Biochemist: What is the target?

Structural biologist: It is bacterial 2-amino-4-hydroxy-6-hydroxymethyldihydropteridine pyrophosphokinase, an enzyme of folate synthesis. The site consists largely of loops, with adjoining strands and helices. All structures and outcomes here are computed predictions, not measurements.

Biochemist: The target sequence is: MTALVTISLGSNINPEFNIRLAVDELKLQYGELIISPVYQTAAVGFDGEDFLNLVVSFNTLISVQDIAAKLKKIEDGIGRDRSQPRFSARAIDLDLLTYDQLVLDEPGVQVPRHEILQNAFVLKPLSDIQGSTCHPEQHKTYLQLWLEMEQHADRIELYEMSFD

The starting binder, a nanobody, is: EVQLVESGGGLVQPGGSLRLSCAASGFMDFGYVGIGWVRRAPGKGEELVARITPAFGSTSYADSVKGRFTISADISKNTAYLQMNSLRVEDTAVYYCARLEIDFSIQRILVDYWGQGTLVTVSS

Co-folded model of the target and the binder:
């Protein structure tokens, strides 16, 4: 049986470029993706630096632990100059959000991810593509959860991007 | 082992210019690390005035300094620079070189390592 997986993507450094690279890599690793709209938000505390965020989903036979490990490798690889020592300064953030209805919290793996219930920039795009799916612990759909959060959330804006 | 060493502070008249330098050592990948300048003035909080990620060429500035300050970096020397032009009395502060981290969980930019600071005084 395949598992339905959702992954959050975020970037604040050349974000359109780095998100496109990350999506391309996820397609390579996992095949066809369902890709949410992209959203733009202002960074907290500093003017003029915006984030772009989206969520993708796919079905897989790969274990939750192997997905989490691969996401870390993809994060570390994006933006790297191969002629220089390793360290990617967080050009991309890839977070495993859900793995079917699994509830697990161990080093390196937290599903469902806490940020789903905390952050509009995660929940809105998740609700766009998985709106009828229930959160494993809240007994509400992601659309219901979004409608509750929307009442108090800071505004996020749709950002026009395509992924061909 | 990580060190950030600032230089170039001093006394200057309003309208003048200064160039701050930040020599970094102990970094594994200077080009892919966020480097910035944070200033602290009496009675004010900390303000991130400029930020660069050298390998991406990505820069940003606080509104208070846009058009007057320019941040740059020389990856081969592991050094970042802040060119400060058209200085004003309100630019008087201790300027710290800082290694920056992004906390994606709250979409906030945080300081990971601080330099010792260099004093910039703008007065007639």
């Amino acid at each position: 049986m395949t598992a339905l997986v959702t992954i959050s993507l975020g970037s604040n450094i050349n974000p359109e470029f780095n998100i496109r690279l990350a999506v391309d890599e996820l397609k390579l690793q996992y095949g066809e993706l369902i890709i949410s709209p992209v959203y733009q938000t202002a960074a907290v505390g500093f003017d003029g630096e915006d984030f772009l965020n989206l969520v993708v989903s796919f079905n897989t036979l790969i274990s939750v632990q192997d997905i989490a490990a691969k996401l870390k490798k993809i994060e570390d690889g994006i933006g790297r100059d191969r002629s220089q020592p390793r360290f990617s300064a967080r050009a991309i953030d890839l977070d495993l959000l859900t793995y079917d209805q699994l509830v697990l919290d161990e080093p390196g793996v937290q599903v469902p991810r806490h940020e789903i219930l905390q952050n509009a920039f995660v929940l809105k795009p998740l609700s766009d593509i998985q709106g009828s799916t229930c959160h494993p612990e809240q007994h509400k759909t992601y659309l219901q959860l979004w409608l509750e959060m929307e009442q108090h959330a800071d505004r996020i804006e749709l950002y026009e991007m395509s992924f061909d | 082992e990580v060190q950030l060493v600032e230089s170039g502070g001093g006394l200057v008249q309003p309208g003048g210019s200064l160039r701050l330098s930040c020599a970094a050592s102990g970094f594994m990948d200077f080009g892919y690390v966020g480097i910035g300048w944070v200033r602290r003035a009496p009675g004010k909080g900390e303000e991130l005035v400029a930020r660069i990620t050298p390998a991406f060429g990505s820069t940003s500035y606080a509104d208070s300094v846009k058009g007057r300050f320019t941040i740059s970096a020389d990856i081969s020397k592991n050094t970042a620079y802040l060119q400060m032009n058209s200085l004003r009395v309100e630019d008087t502060a201790v300027y710290y070189c800082a290694r920056l981290e992004i906390d994606f969980s709250i979409q906030r930019i945080l300081v990971d390592y601080w330099g010792q600071g260099t004093l910039v005084t703008v007065s007639s």

Numbering runs sequentially along each chain, without an antibody scheme. What does R to T at binder position 51 do?

Structural biologist: Each mutant is compared with the parent sequence, the best design so far. The start has no reliable pose, so this CDR2 arginine's contacts are unknown. The mutant ranks worse. It cannot be placed reliably either, leaving the reason open.

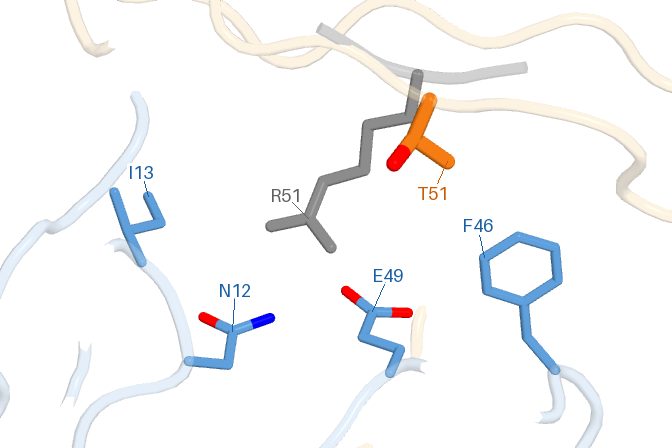
R to T at position 51, old side chain gray and new orange, with target N12, I13, F46 and E49 in blue. Each close-up shows one of several predicted models, with close polar atoms joined by dashes; a bond that most other predictions lack is treated as absent in the text.

Biochemist: And D to E at position 29 with V to T at position 33?

Structural biologist: Neither CDR1 residue has known partners. Predicted affinity is essentially unchanged, so the parent sequence stays. E29 rests against target F87 and T33 grazes target S88 and A89, to no evident benefit.

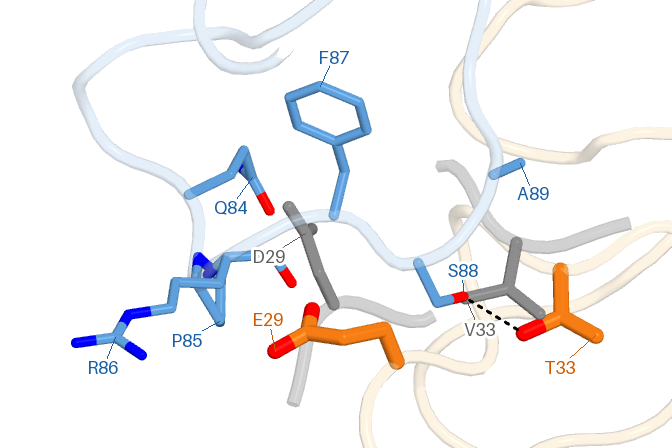
D to E at position 29 and V to T at position 33, near target F87, S88 and A89.

Biochemist: In CDR3, what about S to Y at position 105 and Q to Y at position 107?

Structural biologist: Again the old contacts are unknown. The predicted effect is negative, and the pose remains too uncertain to explain it.

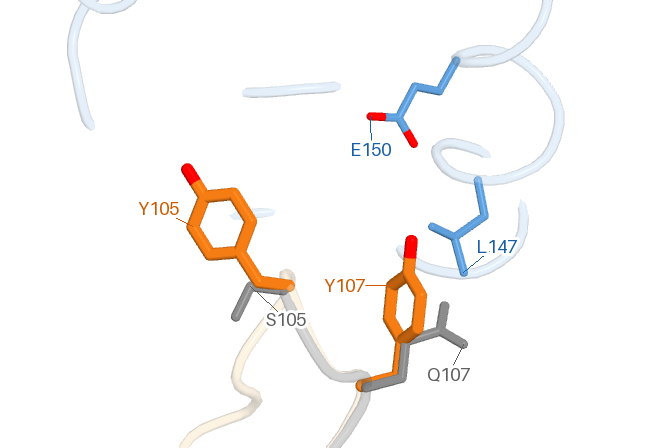
S to Y at position 105 and Q to Y at position 107, the old binder overlaid on the new pose, with target L147 and E150.

Biochemist: D to W at position 29, plus I to W at position 102?

Structural biologist: These CDR1 and CDR3 residues have no assignable contacts. The pair is predicted to impair binding, with no dependable structure to say why.

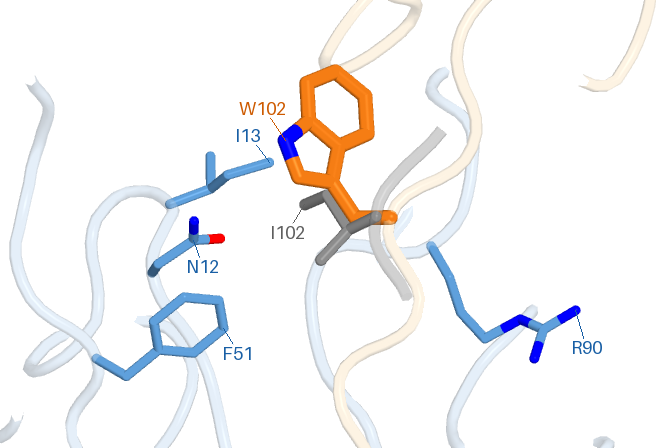
I to W at position 102, with target N12, I13, F51 and R90.

Biochemist: How about M to T at position 28 and T to F at position 53?

Structural biologist: They sit in CDR1 and CDR2, partners unknown. Predicted affinity rises sharply, and this becomes the parent sequence. In a now well-defined pose, T28 meets target P85, and F53 lies against target I13 and A89. The ring plausibly anchors the binder on that nonpolar patch, though this mutant cannot separate the mutations.

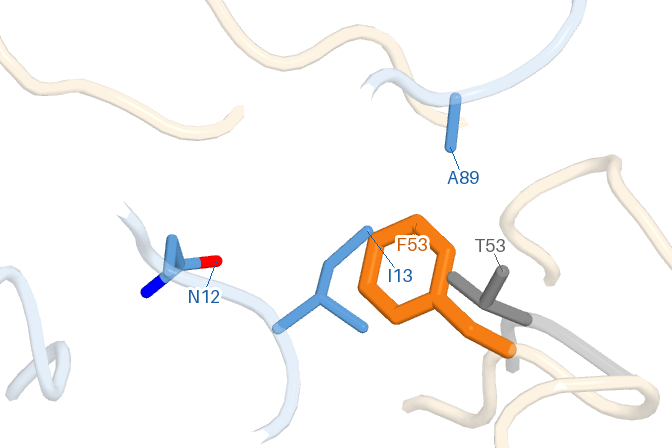
T to F at position 53, with target N12, I13 and A89.

Biochemist: I to T at position 106?

Structural biologist: I106, in CDR3, makes no lasting contact. The mutation is predicted to improve binding and is carried forward. T106 only brushes target V44, which hardly explains the gain. Perhaps a smaller, polar residue suits an exposed spot.

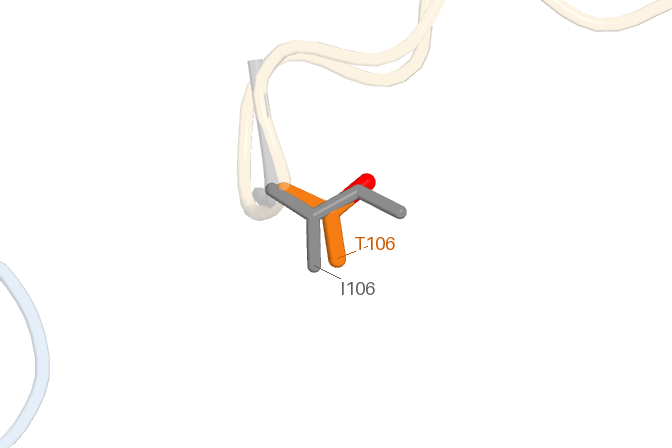
I to T at position 106, with no target residue near enough to draw.

Biochemist: F to L at position 104?

Structural biologist: This CDR3 ring nestles among target G10, S11, F51, R90 and D93. The mutant ranks worse. Leucine keeps all but G10, while binder R51 loses a hydrogen bond to target N12. It probably fills the pocket less completely.

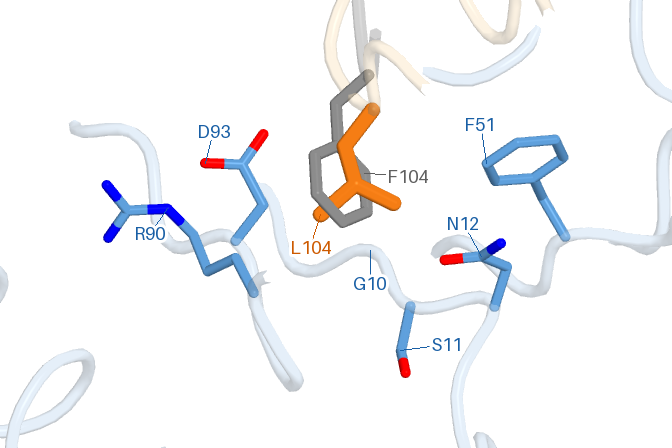
F to L at position 104, among target G10, S11, F51, R90 and D93.

Biochemist: What of D to Q at position 29 with Y to E at position 32?

Structural biologist: D29 forms a salt bridge with target R82. Y32 contacts target G79 and R80, and its backbone hydrogen-bonds to that of target A89. The predicted effect is neutral, and neither mutation is kept. Q29 skims target S88, and E32 retains just the backbone bond. The old side chains may be dispensable, or new contacts elsewhere may compensate.

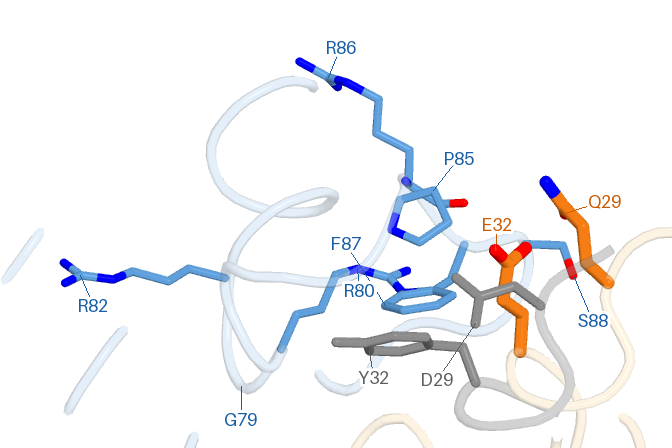
D to Q at position 29 and Y to E at position 32, near target G79, R80, R82 and S88.

Biochemist: F to L at position 53?

Structural biologist: F53 covers target I13 and A89. Predicted affinity falls steeply. Leucine reaches the same residues, but backbone hydrogen bonds vanish from binder Y32 to target A89 and from binder F56 to target N14. The larger ring may hold the neighboring loops in position.

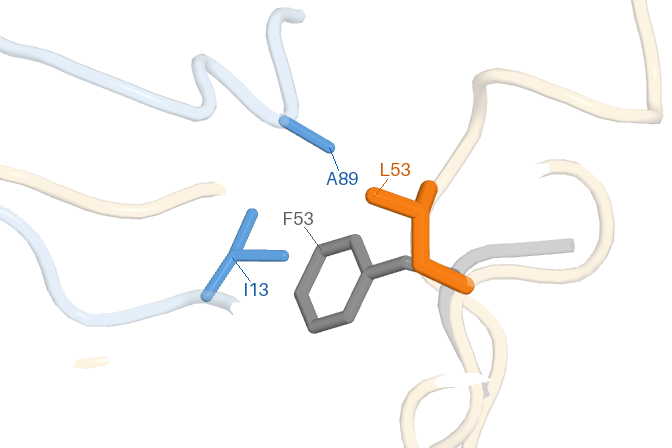
F to L at position 53, beside target I13 and A89.

Biochemist: And F to N at position 104?

Structural biologist: F104 occupies the pocket lined by target G10, S11, F51, R90 and D93. The mutation is predicted to diminish binding greatly. Asparagine touches only D93, and is likely too small and polar to replace the ring.

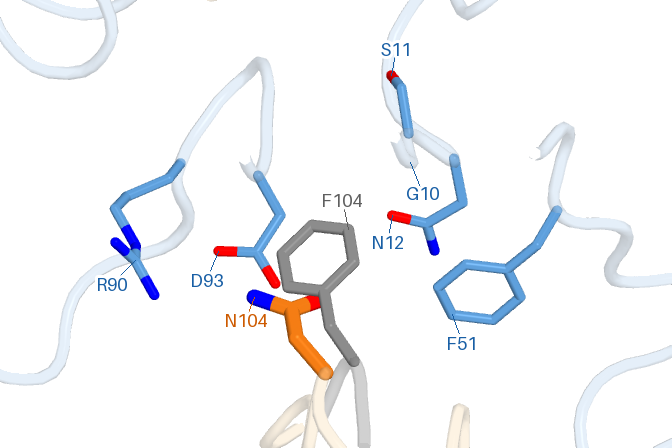
F to N at position 104, among target G10, S11, F51, R90 and D93.

Biochemist: Q to W at position 107 together with I to F at position 109?

Structural biologist: Q107 hydrogen-bonds to target T41 and N53, pairs backbones with target V44, and leans on target F51 and F121. I109 contacts target A43. This mutant ranks far worse. It has no trustworthy pose, perhaps because bulky rings disrupt a closely fitted stretch of CDR3.

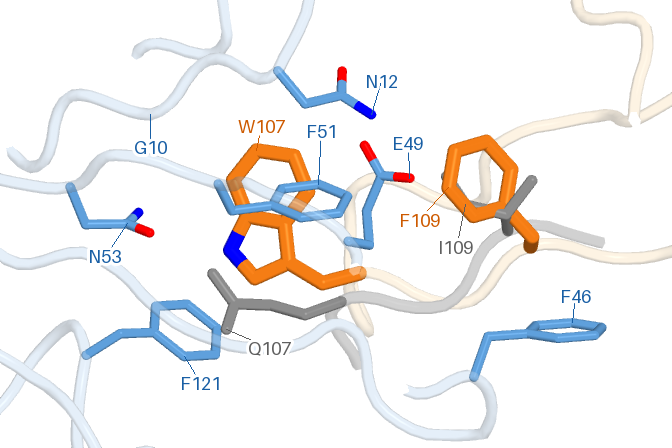
Q to W at position 107 and I to F at position 109, near target F46, F51, N53 and F121.

Biochemist: G to L at position 34 together with S to F at position 58?

Structural biologist: G34, in CDR1, has no stable contact, and S58, in CDR2, just reaches target I13 and N14. The pair is predicted to boost binding strongly and enters the parent sequence. L34 meets target I13, and F58 spans target I13, N14 and F17, although binder F56 loses contacts. Fuller coverage of this largely nonpolar patch is the likely reason, with each mutation's share unknown.

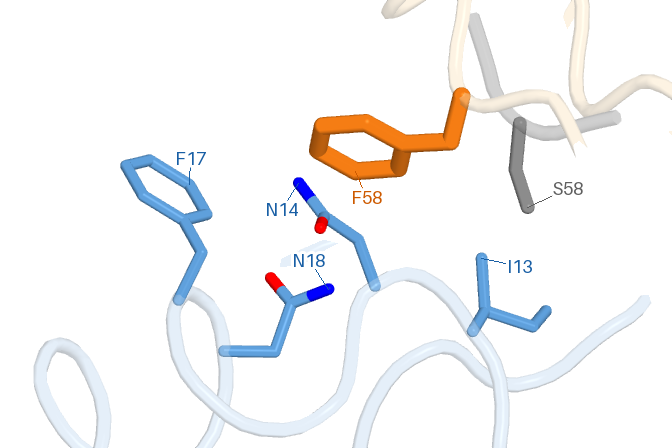
S to F at position 58, beside target I13, N14, F17 and N18.

Biochemist: What does F to T at position 104 do?

Structural biologist: The ring still contacts target G10, S11, F51, R90 and D93. The predicted effect is strongly negative. Threonine keeps only D93, adding a hydrogen bond that apparently cannot repay the lost packing.

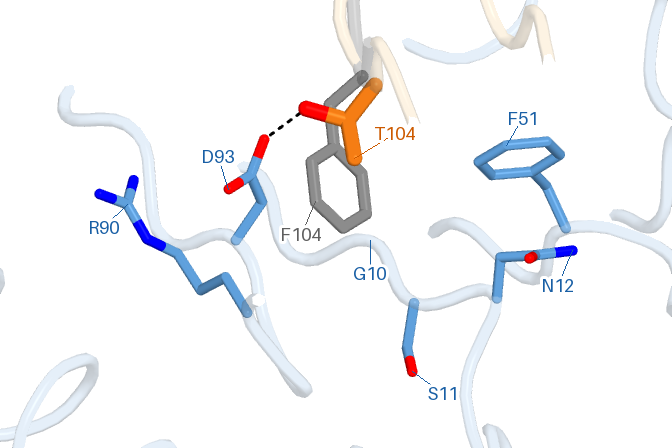
F to T at position 104, among target G10, S11, F51, R90 and D93.

Biochemist: F to Y at position 58?

Structural biologist: F58 lies across target I13, N14 and F17. The mutant ranks about level, so phenylalanine stays. Tyrosine has the same partners, suggesting that its hydroxyl adds little.

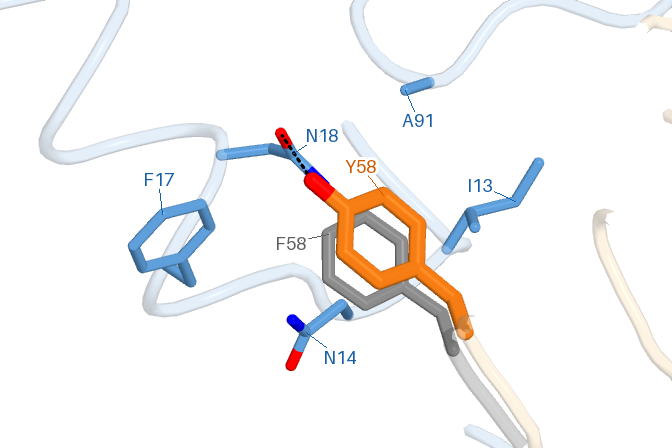
F to Y at position 58, beside target I13, N14 and F17.

Biochemist: F to N at position 53, with I to K at position 109?

Structural biologist: F53 rests on target I13 and A89. I109 now contacts target A43, F46 and F51, and pairs backbones with target V44. These mutations are predicted to impair binding severely. The pose becomes uncertain. Both put polar groups against nonpolar surfaces, so either could be responsible.

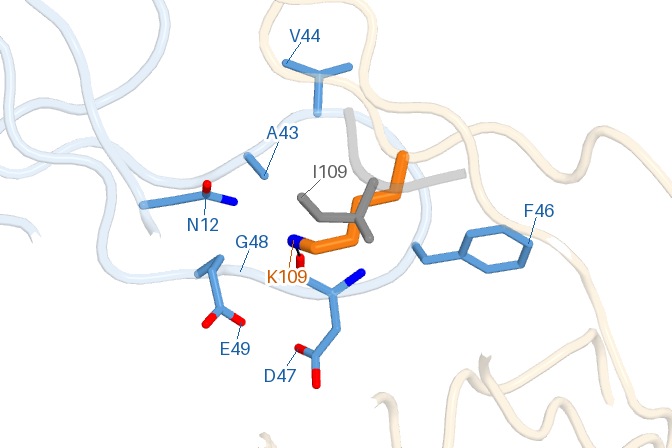
I to K at position 109, near target A43, V44 and F46.

Biochemist: F to Q at position 104, with Q to F at position 107?

Structural biologist: F104 fills its pocket beside target F51 and R90, while Q107 hydrogen-bonds to target T41 and N53. Predicted affinity falls a long way. No clear pose emerges, but presumably ring packing and amide hydrogen bonding cannot trade places.

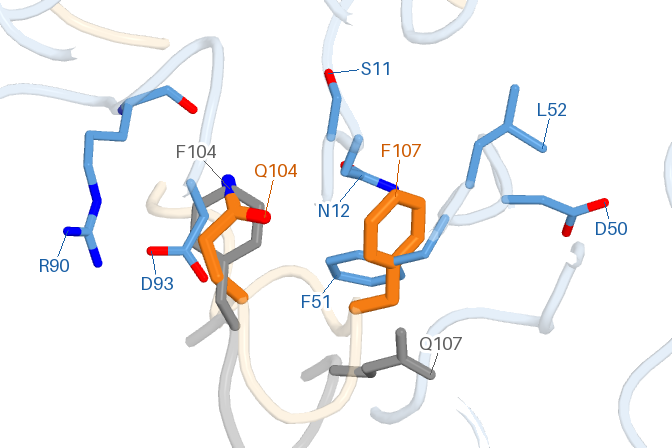
F to Q at position 104 and Q to F at position 107, overlaid on the parent sequence's pose, with target F51, R90 and D93.

Biochemist: And R to E at position 51, with S to D at position 105?

Structural biologist: R51 lies against target N12 and hydrogen-bonds to it, including its backbone. S105 has a backbone hydrogen bond with target N119. The mutant ranks much worse. E51 loses hold of the target, while D105 keeps its bond but sits near target D95 and E115. Lost hydrogen bonds and repulsion between negative charges may both contribute.

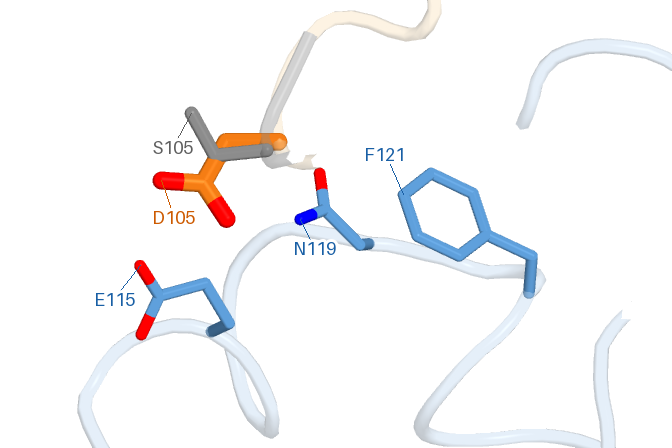
S to D at position 105, near target E115, N119 and F121.

Biochemist: Which design ranks best overall?

Structural biologist: The one carrying T28, L34, F53, F58 and T106. It ranks far better than the start, with a confidently predicted interface. Its sequence is: EVQLVESGGGLVQPGGSLRLSCAASGFTDFGYVLIGWVRRAPGKGEELVARIFPAFGFTSYADSVKGRFTISADISKNTAYLQMNSLRVEDTAVYYCARLEIDFSTQRILVDYWGQGTLVTVSS

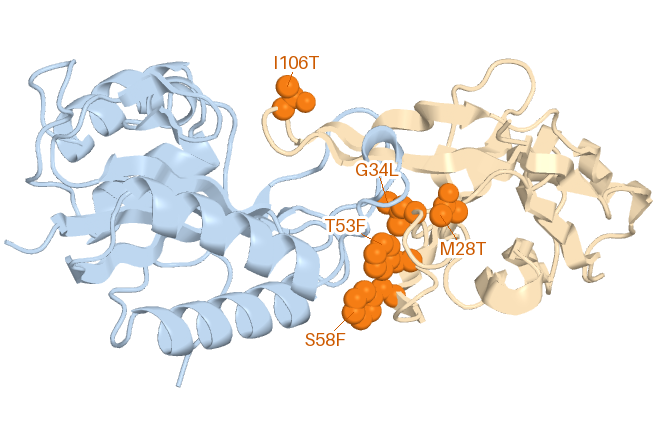
The final complex, target pale blue and binder pale orange, with side chains that differ from the start as orange spheres.

Biochemist: So what does this target want from a binder?

Structural biologist: The predictions most clearly favor phenylalanine at binder position 53, against target I13 and A89, and at 104, in the pocket by target F51 and R90. Even leucine falls short at each. They also favor phenylalanine or tyrosine at 58 alongside leucine at 34, covering the patch around target I13, and threonine over isoleucine at 106.

Polar contacts appear to matter too: arginine at 51 for target N12, and glutamine at 107 for target T41 and N53. Isoleucine at 109 suits target A43, F46 and F51, though the evidence for 107 and 109 comes only from paired mutations.

The predictions disfavor small or polar replacements for the ring at 104. Less certainly, they argue against aromatics at 107, lysine at 109, and acidic residues at 51 or at 105, which faces acidic target side chains.